A Helical Minibinder Against Csm2

The surface that the binder covers on Csm2, a CRISPR system Cms protein from Betaproteobacteria, is largely helical. It presents aromatic rings, a methionine and small nonpolar side chains, interspersed with lysines, an arginine and glutamates, while loops contribute a further lysine and a histidine.

The target sequence is: MNYGQPRQSGNYDRNSRPPAPTIDVSDIRFGEAMPELLFADIAQDKAQIVAEAGRLARGKNKYTQLRKFYDELVMWHEKVAFEQSAEAKSGKYKELAPYIKMMKAKVAYAKGREHVDECYEKLFSHVISQIGSPETLKHAKLFMEAFMGFYKAKEK

The starting design, a 66-residue minibinder, is: GESPEEAYARLFRAFEREVLEYEAEFRELADEYGISDDELDQLIFDRMWPDWDVFQDEFVRWLESQ

Computed backbone of the complex, before any changes:
């Protein structure tokens, strides 16, 4: 029997490896364009996708490793938020922006070392790319905080 | 002088040389003592994190000196 009428549109290697999961990050927007459900359903959806991607990649995306990226983002947010005026916050952000933006390189390196998968790297890199001010830094921190909360529940 | 891209590459290569060195050491220990792939992955990650912070700080300081 049966594989006499196999799937014609696929190719012969479809049974050897499933396609890598994909993640859509376009609904993660900060500032004026921020969706109502960003810290709820959107964060939950991304956490589910990244957790499944980690399981499919044989244990990538360990909670303890993703948490270090989140903890660093929190640290940068706290340094900016500590300043007492909008002008001082803006100046501190500009001072720290190179460190904040280099987190994109850090997550790319972690992905190249196979600690995290493509979905997490795309998600976190996109989050960093959306930061441009003290306000959007705060939104990024809050989004990743919600993400990590949902992620912890999924990884168990 | 050195461009930002050249400085980044130089400092990154120094950082990565260290990563590759202790990865090799940790892999030998894992083979000898039966450390799991997950434990080895975590050891390498935990060692890499502070080394990246040093590389990052060196690059940002280089940028500020230009």

The binder's first helix meets target Tyr109 and Arg113, and its second helix supplies the rest of the interface. All structures and changes in binding described here are computed, not measured. Each step applies substitutions to the template, the best design so far, and is compared with it.

Carrying W49S+W52F, the binder is predicted to attach to the target far less firmly. In the template, Trp49 lies against target Lys68, Phe69 and Lys106, and Trp52, a turn further along the second helix, against target Ala105, Lys106 and Tyr109. The variant cannot be placed reliably on the target. Phenylalanine preserves an aromatic ring whereas serine removes one, so lost packing at position 49 is the likelier cause.

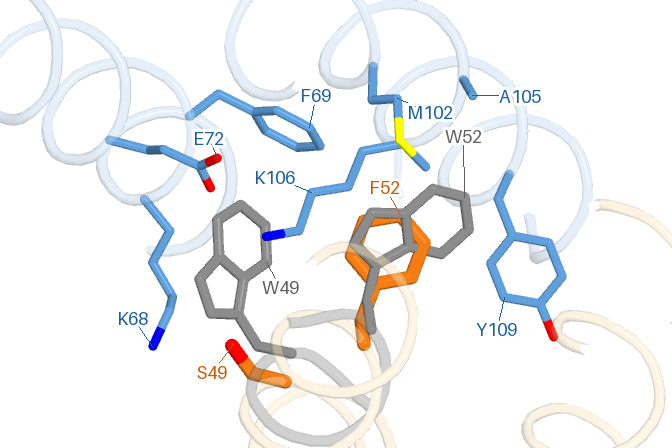
W49S+W52F laid onto the template's pose near target Lys68, Phe69, Lys106 and Tyr109, with old side chains gray, new ones orange and target residues blue. Each close-up shows one of several predicted models, with close polar atoms joined by dashes; the text counts only contacts that most of the models share.

With W52F+E64R swapped in, the design ends up a stronger predicted binder and becomes the template. Phe52 keeps the tryptophan's contacts with target Ala105, Lys106 and Tyr109 using a smaller ring. Near the binder's C-terminus, Glu64 has no lasting partner, whereas Arg64 donates a hydrogen bond to the backbone of target Glu95. Binder Asp57 also settles against target Tyr99. This step cannot apportion the gain between the two substitutions.

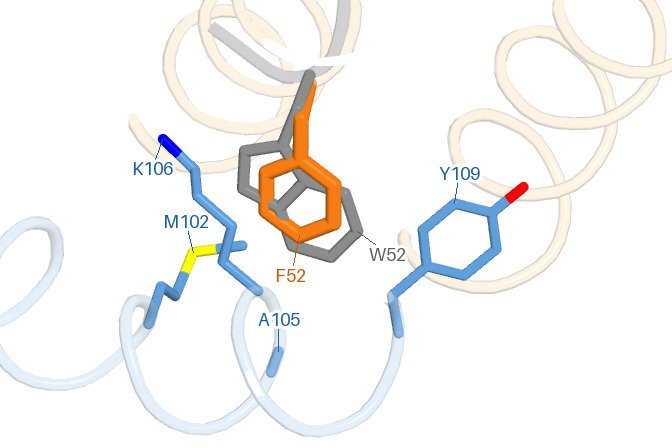
W52F beside target Met102, Ala105, Lys106 and Tyr109.

After I44K, modelled binding is better than that of the template, and the substitution is carried forward. Ile44, on the second helix, rests against target His115, which Lys44 only grazes. Packing is also lost between binder Val19 and target Arg113, and between binder Asp57 and target Tyr99. These contacts do not explain the improvement.

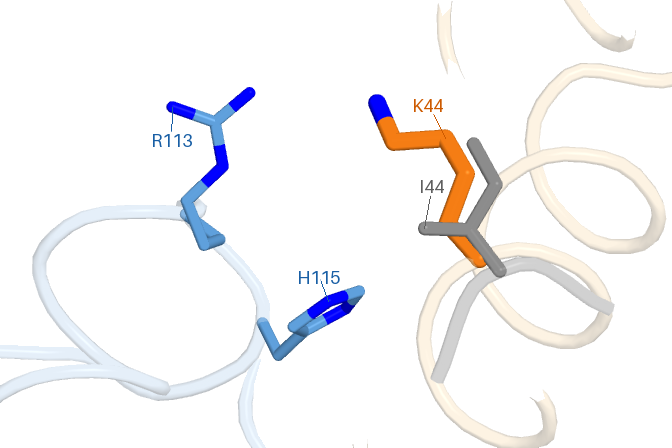
I44K beside target Arg113 and His115.

Here D38E+F45H is examined, and predicted binding is greatly diminished by it. Early in the second helix, Asp38 forms a salt bridge with target Lys62, while Phe45 sits among target Gln65, Lys68, Phe69 and His115. No dependable binding mode emerges for the variant. Glutamate keeps the charge with a longer reach, but histidine is smaller and more polar than phenylalanine and may fill its site poorly.

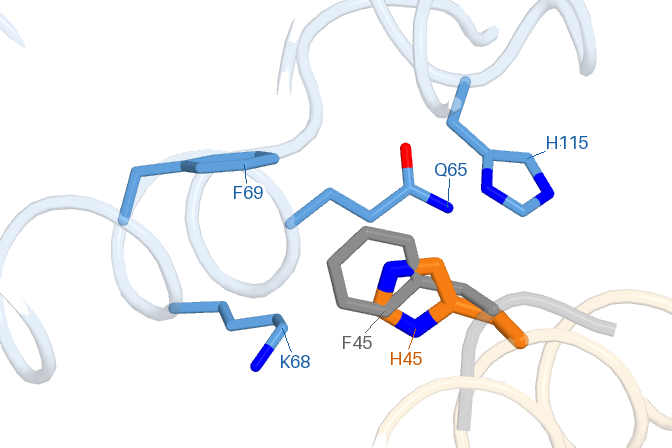
F45H among target Gln65, Lys68, Phe69 and His115.

With F52R on the binder, computed affinity is sharply decreased relative to the template. The ring that covers target Ala105, Lys106 and Tyr109 is gone, and the binder's position becomes uncertain. As the only substitution, arginine accounts for the loss, probably because it replaces a compact hydrophobic group with a flexible positive one beside target Lys106.

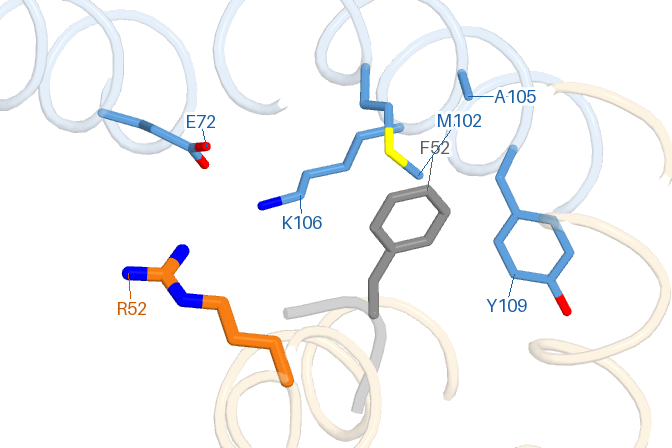
F52R laid onto the template's pose near target Ala105, Lys106 and Tyr109.

The E23Y+V60D variant, built from the template, is predicted to be much the weaker binder. Glu23, on the first helix, pairs with target Arg113, and Val60, on the second, rests on target Pro98 and Tyr99. The variant has no well-defined placement. Tyrosine cannot keep the salt bridge, and aspartate brings a charge to a nonpolar contact, so either could be responsible.

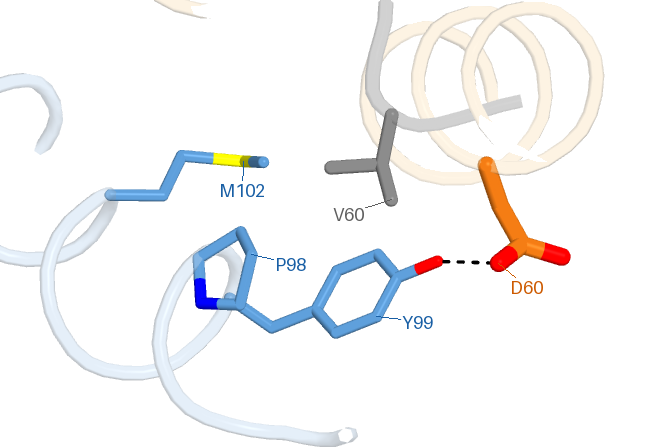
V60D beside target Pro98, Tyr99 and Met102.

Carrying E5D+R47G, the binder is expected to hold the target far less firmly. Neither position makes a persistent target contact before or after. Elsewhere, however, binder Asp41 loses its hydrogen bonds to target Gln65 and His115, and binder Gln42 loses its own to Gln65, although binder Asp46 gains a salt bridge with target Lys68. Glycine has a low helix propensity and may loosen the second helix, disturbing these neighbors indirectly.

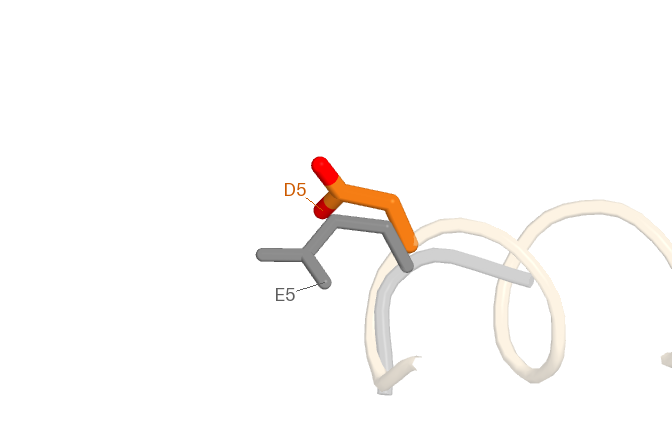
E5D, with no target residue near enough to be drawn.

Swapping in K44E+W49Y leaves a much weaker binder in the prediction. In the template, Lys44 only brushes target His115, while Trp49 spans target Lys68, Phe69, Glu72 and Lys106. The variant's orientation is unresolved. Tyrosine may cover this broad site less well than tryptophan, though the charge reversal at position 44, on an already acidic binder, could also contribute.

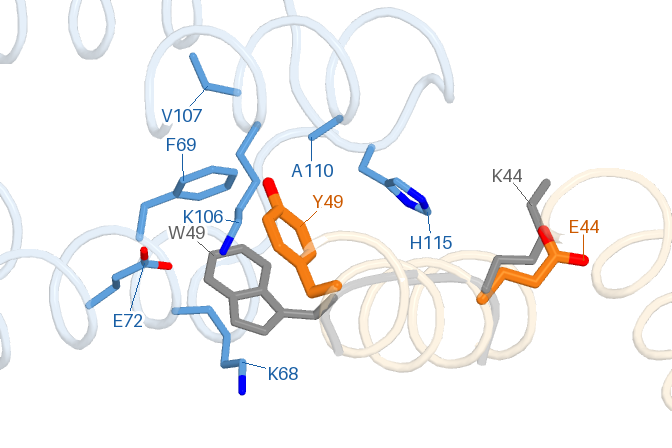
K44E+W49Y laid onto the template's pose near target Lys68, Phe69, Lys106 and His115.

Predicted binding after D38E+F45R is far worse than that of the template. The complex is too uncertain to show what becomes of the bridge from binder Asp38 to target Lys62, or of the packing of binder Phe45 around target Phe69. Arginine, like histidine, is plausibly too polar to replace the phenyl ring. Both are paired with D38E, however, so the longer acid cannot be excluded as a cause.

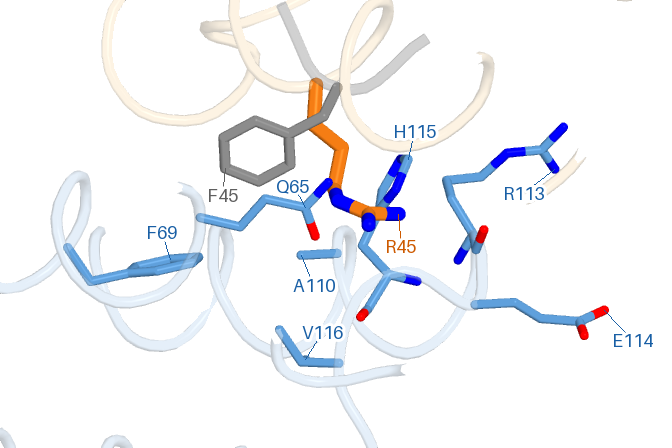
F45R laid onto the template's pose near target Gln65, Phe69, Arg113 and His115.

This step examines D53Y+Q56M, which greatly diminishes modelled binding. Asp53 forms a salt bridge with target Lys106 but lies near the like charge of target Glu72. Tyr53 hydrogen-bonds to both and leans on Glu72. Met56 retains the glutamine's packing with target Tyr99 and Met102 but lacks its hydrogen bond to the Tyr99 backbone. Further away, binder Asp38 loses its packing with target Lys62, and binder Gln42 its bond to target Gln65. The new contacts apparently fail to repay these losses.

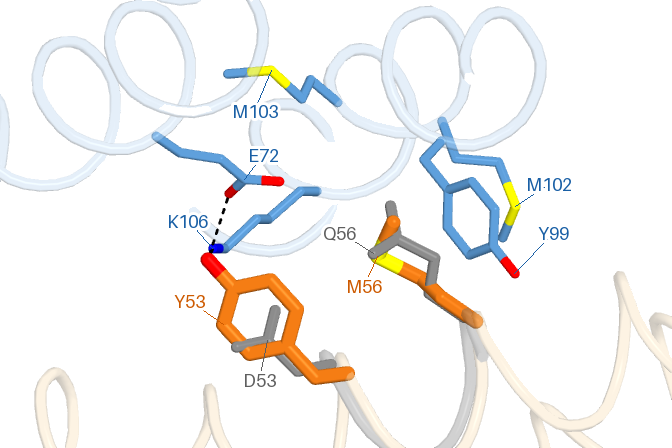
D53Y+Q56M beside target Glu72, Tyr99, Met102 and Lys106.

With F15V on the binder, predicted affinity falls far below that of the template. Phe15 reaches from the first helix to target Tyr109, and with valine there no trustworthy arrangement of the complex is found. The short, branched side chain probably cannot reach the tyrosine, and it may also support the binder's helix less well.

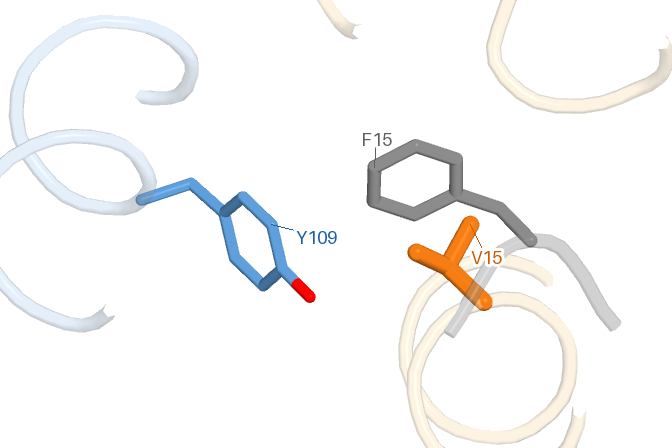
F15V laid onto the template's pose near target Tyr109.

Built from the template, the Y8M+F52W variant is computed to be by far the weaker binder. Tyr8, on the first helix, scarcely reaches target Met102 and Ala105, whereas Met8 lies against Met102. Trp52 meets target Ala105, Lys106 and Tyr109, just as Phe52 does. The contacts offer no clear explanation, although the result is consistent with a preference for the smaller ring at position 52.

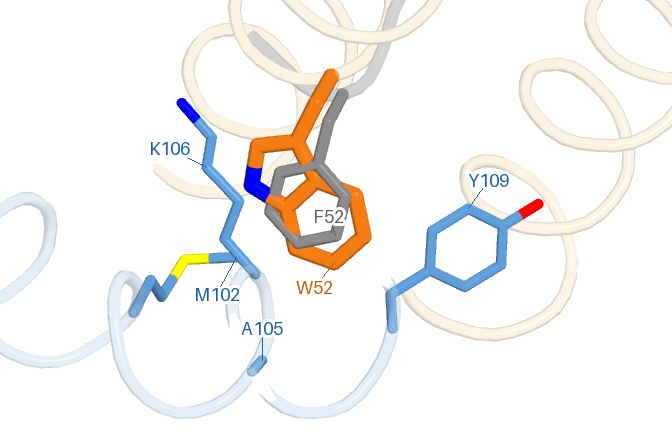
F52W beside target Met102, Ala105, Lys106 and Tyr109.

Carrying L29M, the binder is predicted to attach about as firmly as the template. Neither side chain at this first-helix position engages the target consistently, and the two are similar in size and hydrophobicity, which may account for the indifference. The template keeps Leu29.

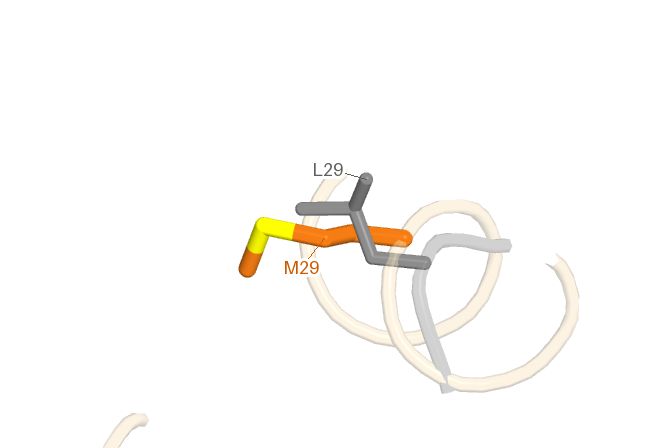
L29M, with no target residue near enough to be drawn.

With W49D+F59Y swapped in, the design ends up a far weaker modelled binder. Asp49 forms a salt bridge with target Lys106, but it gives up the tryptophan's broad packing and puts a negative charge near target Glu72. Binder Gln42 also loses its hydrogen bond to target Gln65. Since Tyr59 rests on target Met102 as Phe59 does, suspicion falls mainly on position 49.

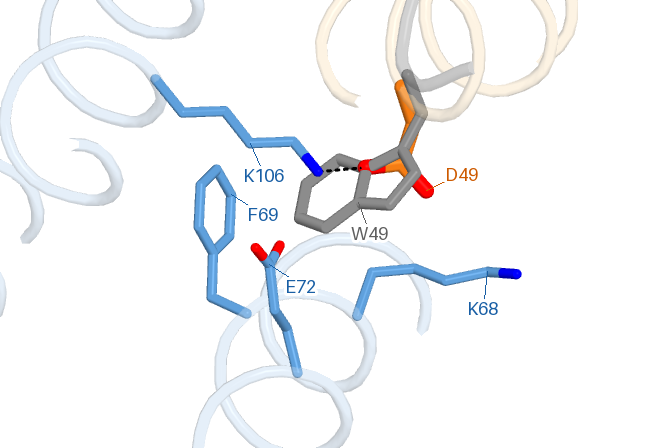
W49D among target Lys68, Phe69, Glu72 and Lys106.

After Q56R+F59Y, computed binding is better than that of the template, and both substitutions are adopted. Arg56 keeps the glutamine's packing with target Tyr99 and Met102 and adds a salt bridge to target Glu72, while Tyr59 stays against Met102. The bridge may outweigh the nearby positive charge of target Lys106 and the loss of hydrogen bonds from binder positions 56 and 57 to Tyr99. Neither substitution is tested alone, so the credit belongs to the pair.

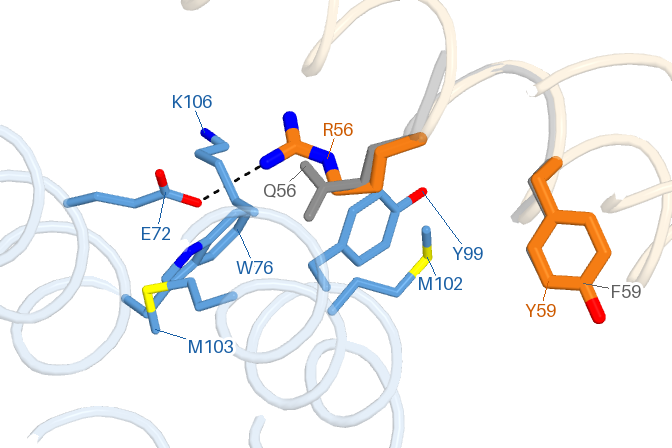
Q56R+F59Y beside target Glu72, Tyr99, Met102 and Lys106.

Here Q42N+W49F is examined, and expected binding is strongly reduced by it. Gln42 hydrogen-bonds to target Thr64 and Gln65, but the shorter Asn42 reaches only Gln65. Phe49 retains target Lys68, Phe69 and Lys106 as partners but loses Glu72, and binder Asp38 loses its packing with target Lys62. New contacts from binder Tyr8 to target Met102 and from binder Asp46 to target Lys68 do not compensate. Both substitutions are conservative, which suggests that reach matters here as well as chemical class.

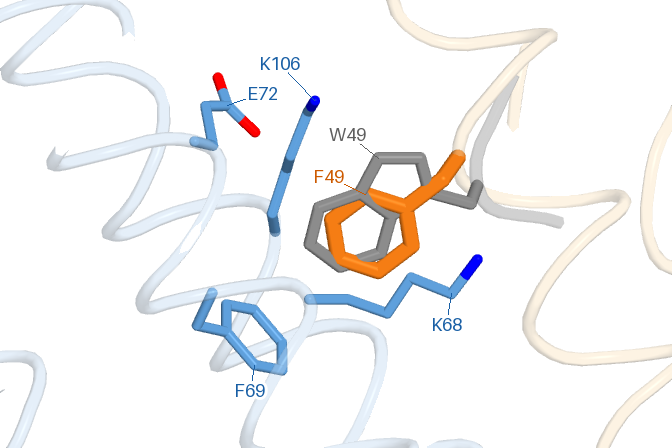
W49F among target Lys68, Phe69, Glu72 and Lys106.

With R64H on the binder, predicted affinity roughly matches that of the template, which retains Arg64. His64 only skims target Glu95 and Pro98 and lacks the arginine's hydrogen bond to the Glu95 backbone. That bond therefore seems to contribute little.

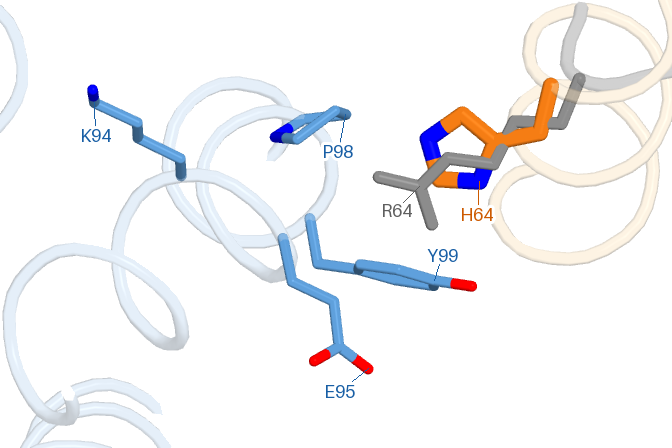
R64H beside target Lys94, Glu95, Pro98 and Tyr99.

The best design overall carries I44K+W52F+Q56R+F59Y+E64R. It is predicted to bind far better than the starting design, and its interface is modelled with confidence.

Its sequence is: GESPEEAYARLFRAFEREVLEYEAEFRELADEYGISDDELDQLKFDRMWPDFDVFRDEYVRWLRSQ

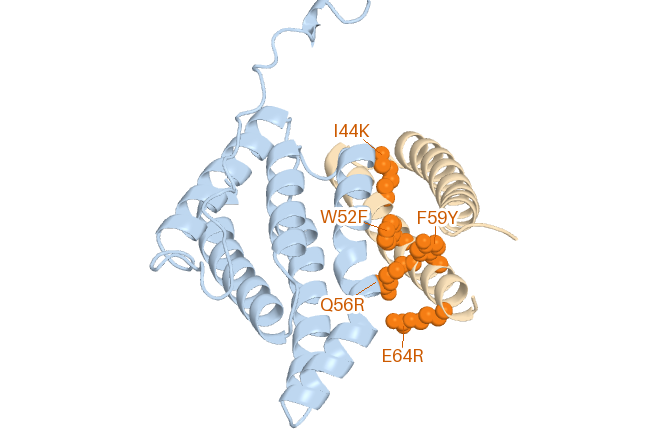
The final complex, with the target pale blue, the binder pale orange and side chains that differ from the start as orange spheres.

On this surface of Csm2, the predictions favor a row of aromatic side chains along the binder's second helix: Phe45 beside target Phe69 and His115, Trp49 across target Lys68, Phe69, Glu72 and Lys106, and Phe52 over target Ala105 and Lys106. From the first helix, Phe15 adds a ring against target Tyr109. Single substitutions support Phe15 and Phe52 directly, whereas the case for Phe45 and Trp49 rests on paired changes.

Around this core, the favored design sets binder Asp38 and Asp41 against target Lys62, binder Glu23 against target Arg113, and binder Gln42 within hydrogen-bonding reach of target Thr64 and Gln65. Binder Asp53 and Arg56 complement the charges of target Lys106 and Glu72, while binder Tyr59 and Val60 cover the patch formed by target Pro98, Tyr99 and Met102. Lysine is preferred to isoleucine at binder position 44, and positions 29 and 64 allow some variation. The predictions disfavor replacing the core rings with small or charged side chains, even where a salt bridge results. Less certainly, they also argue against a smaller ring at position 49, an acid at position 60 and glycine within the second helix.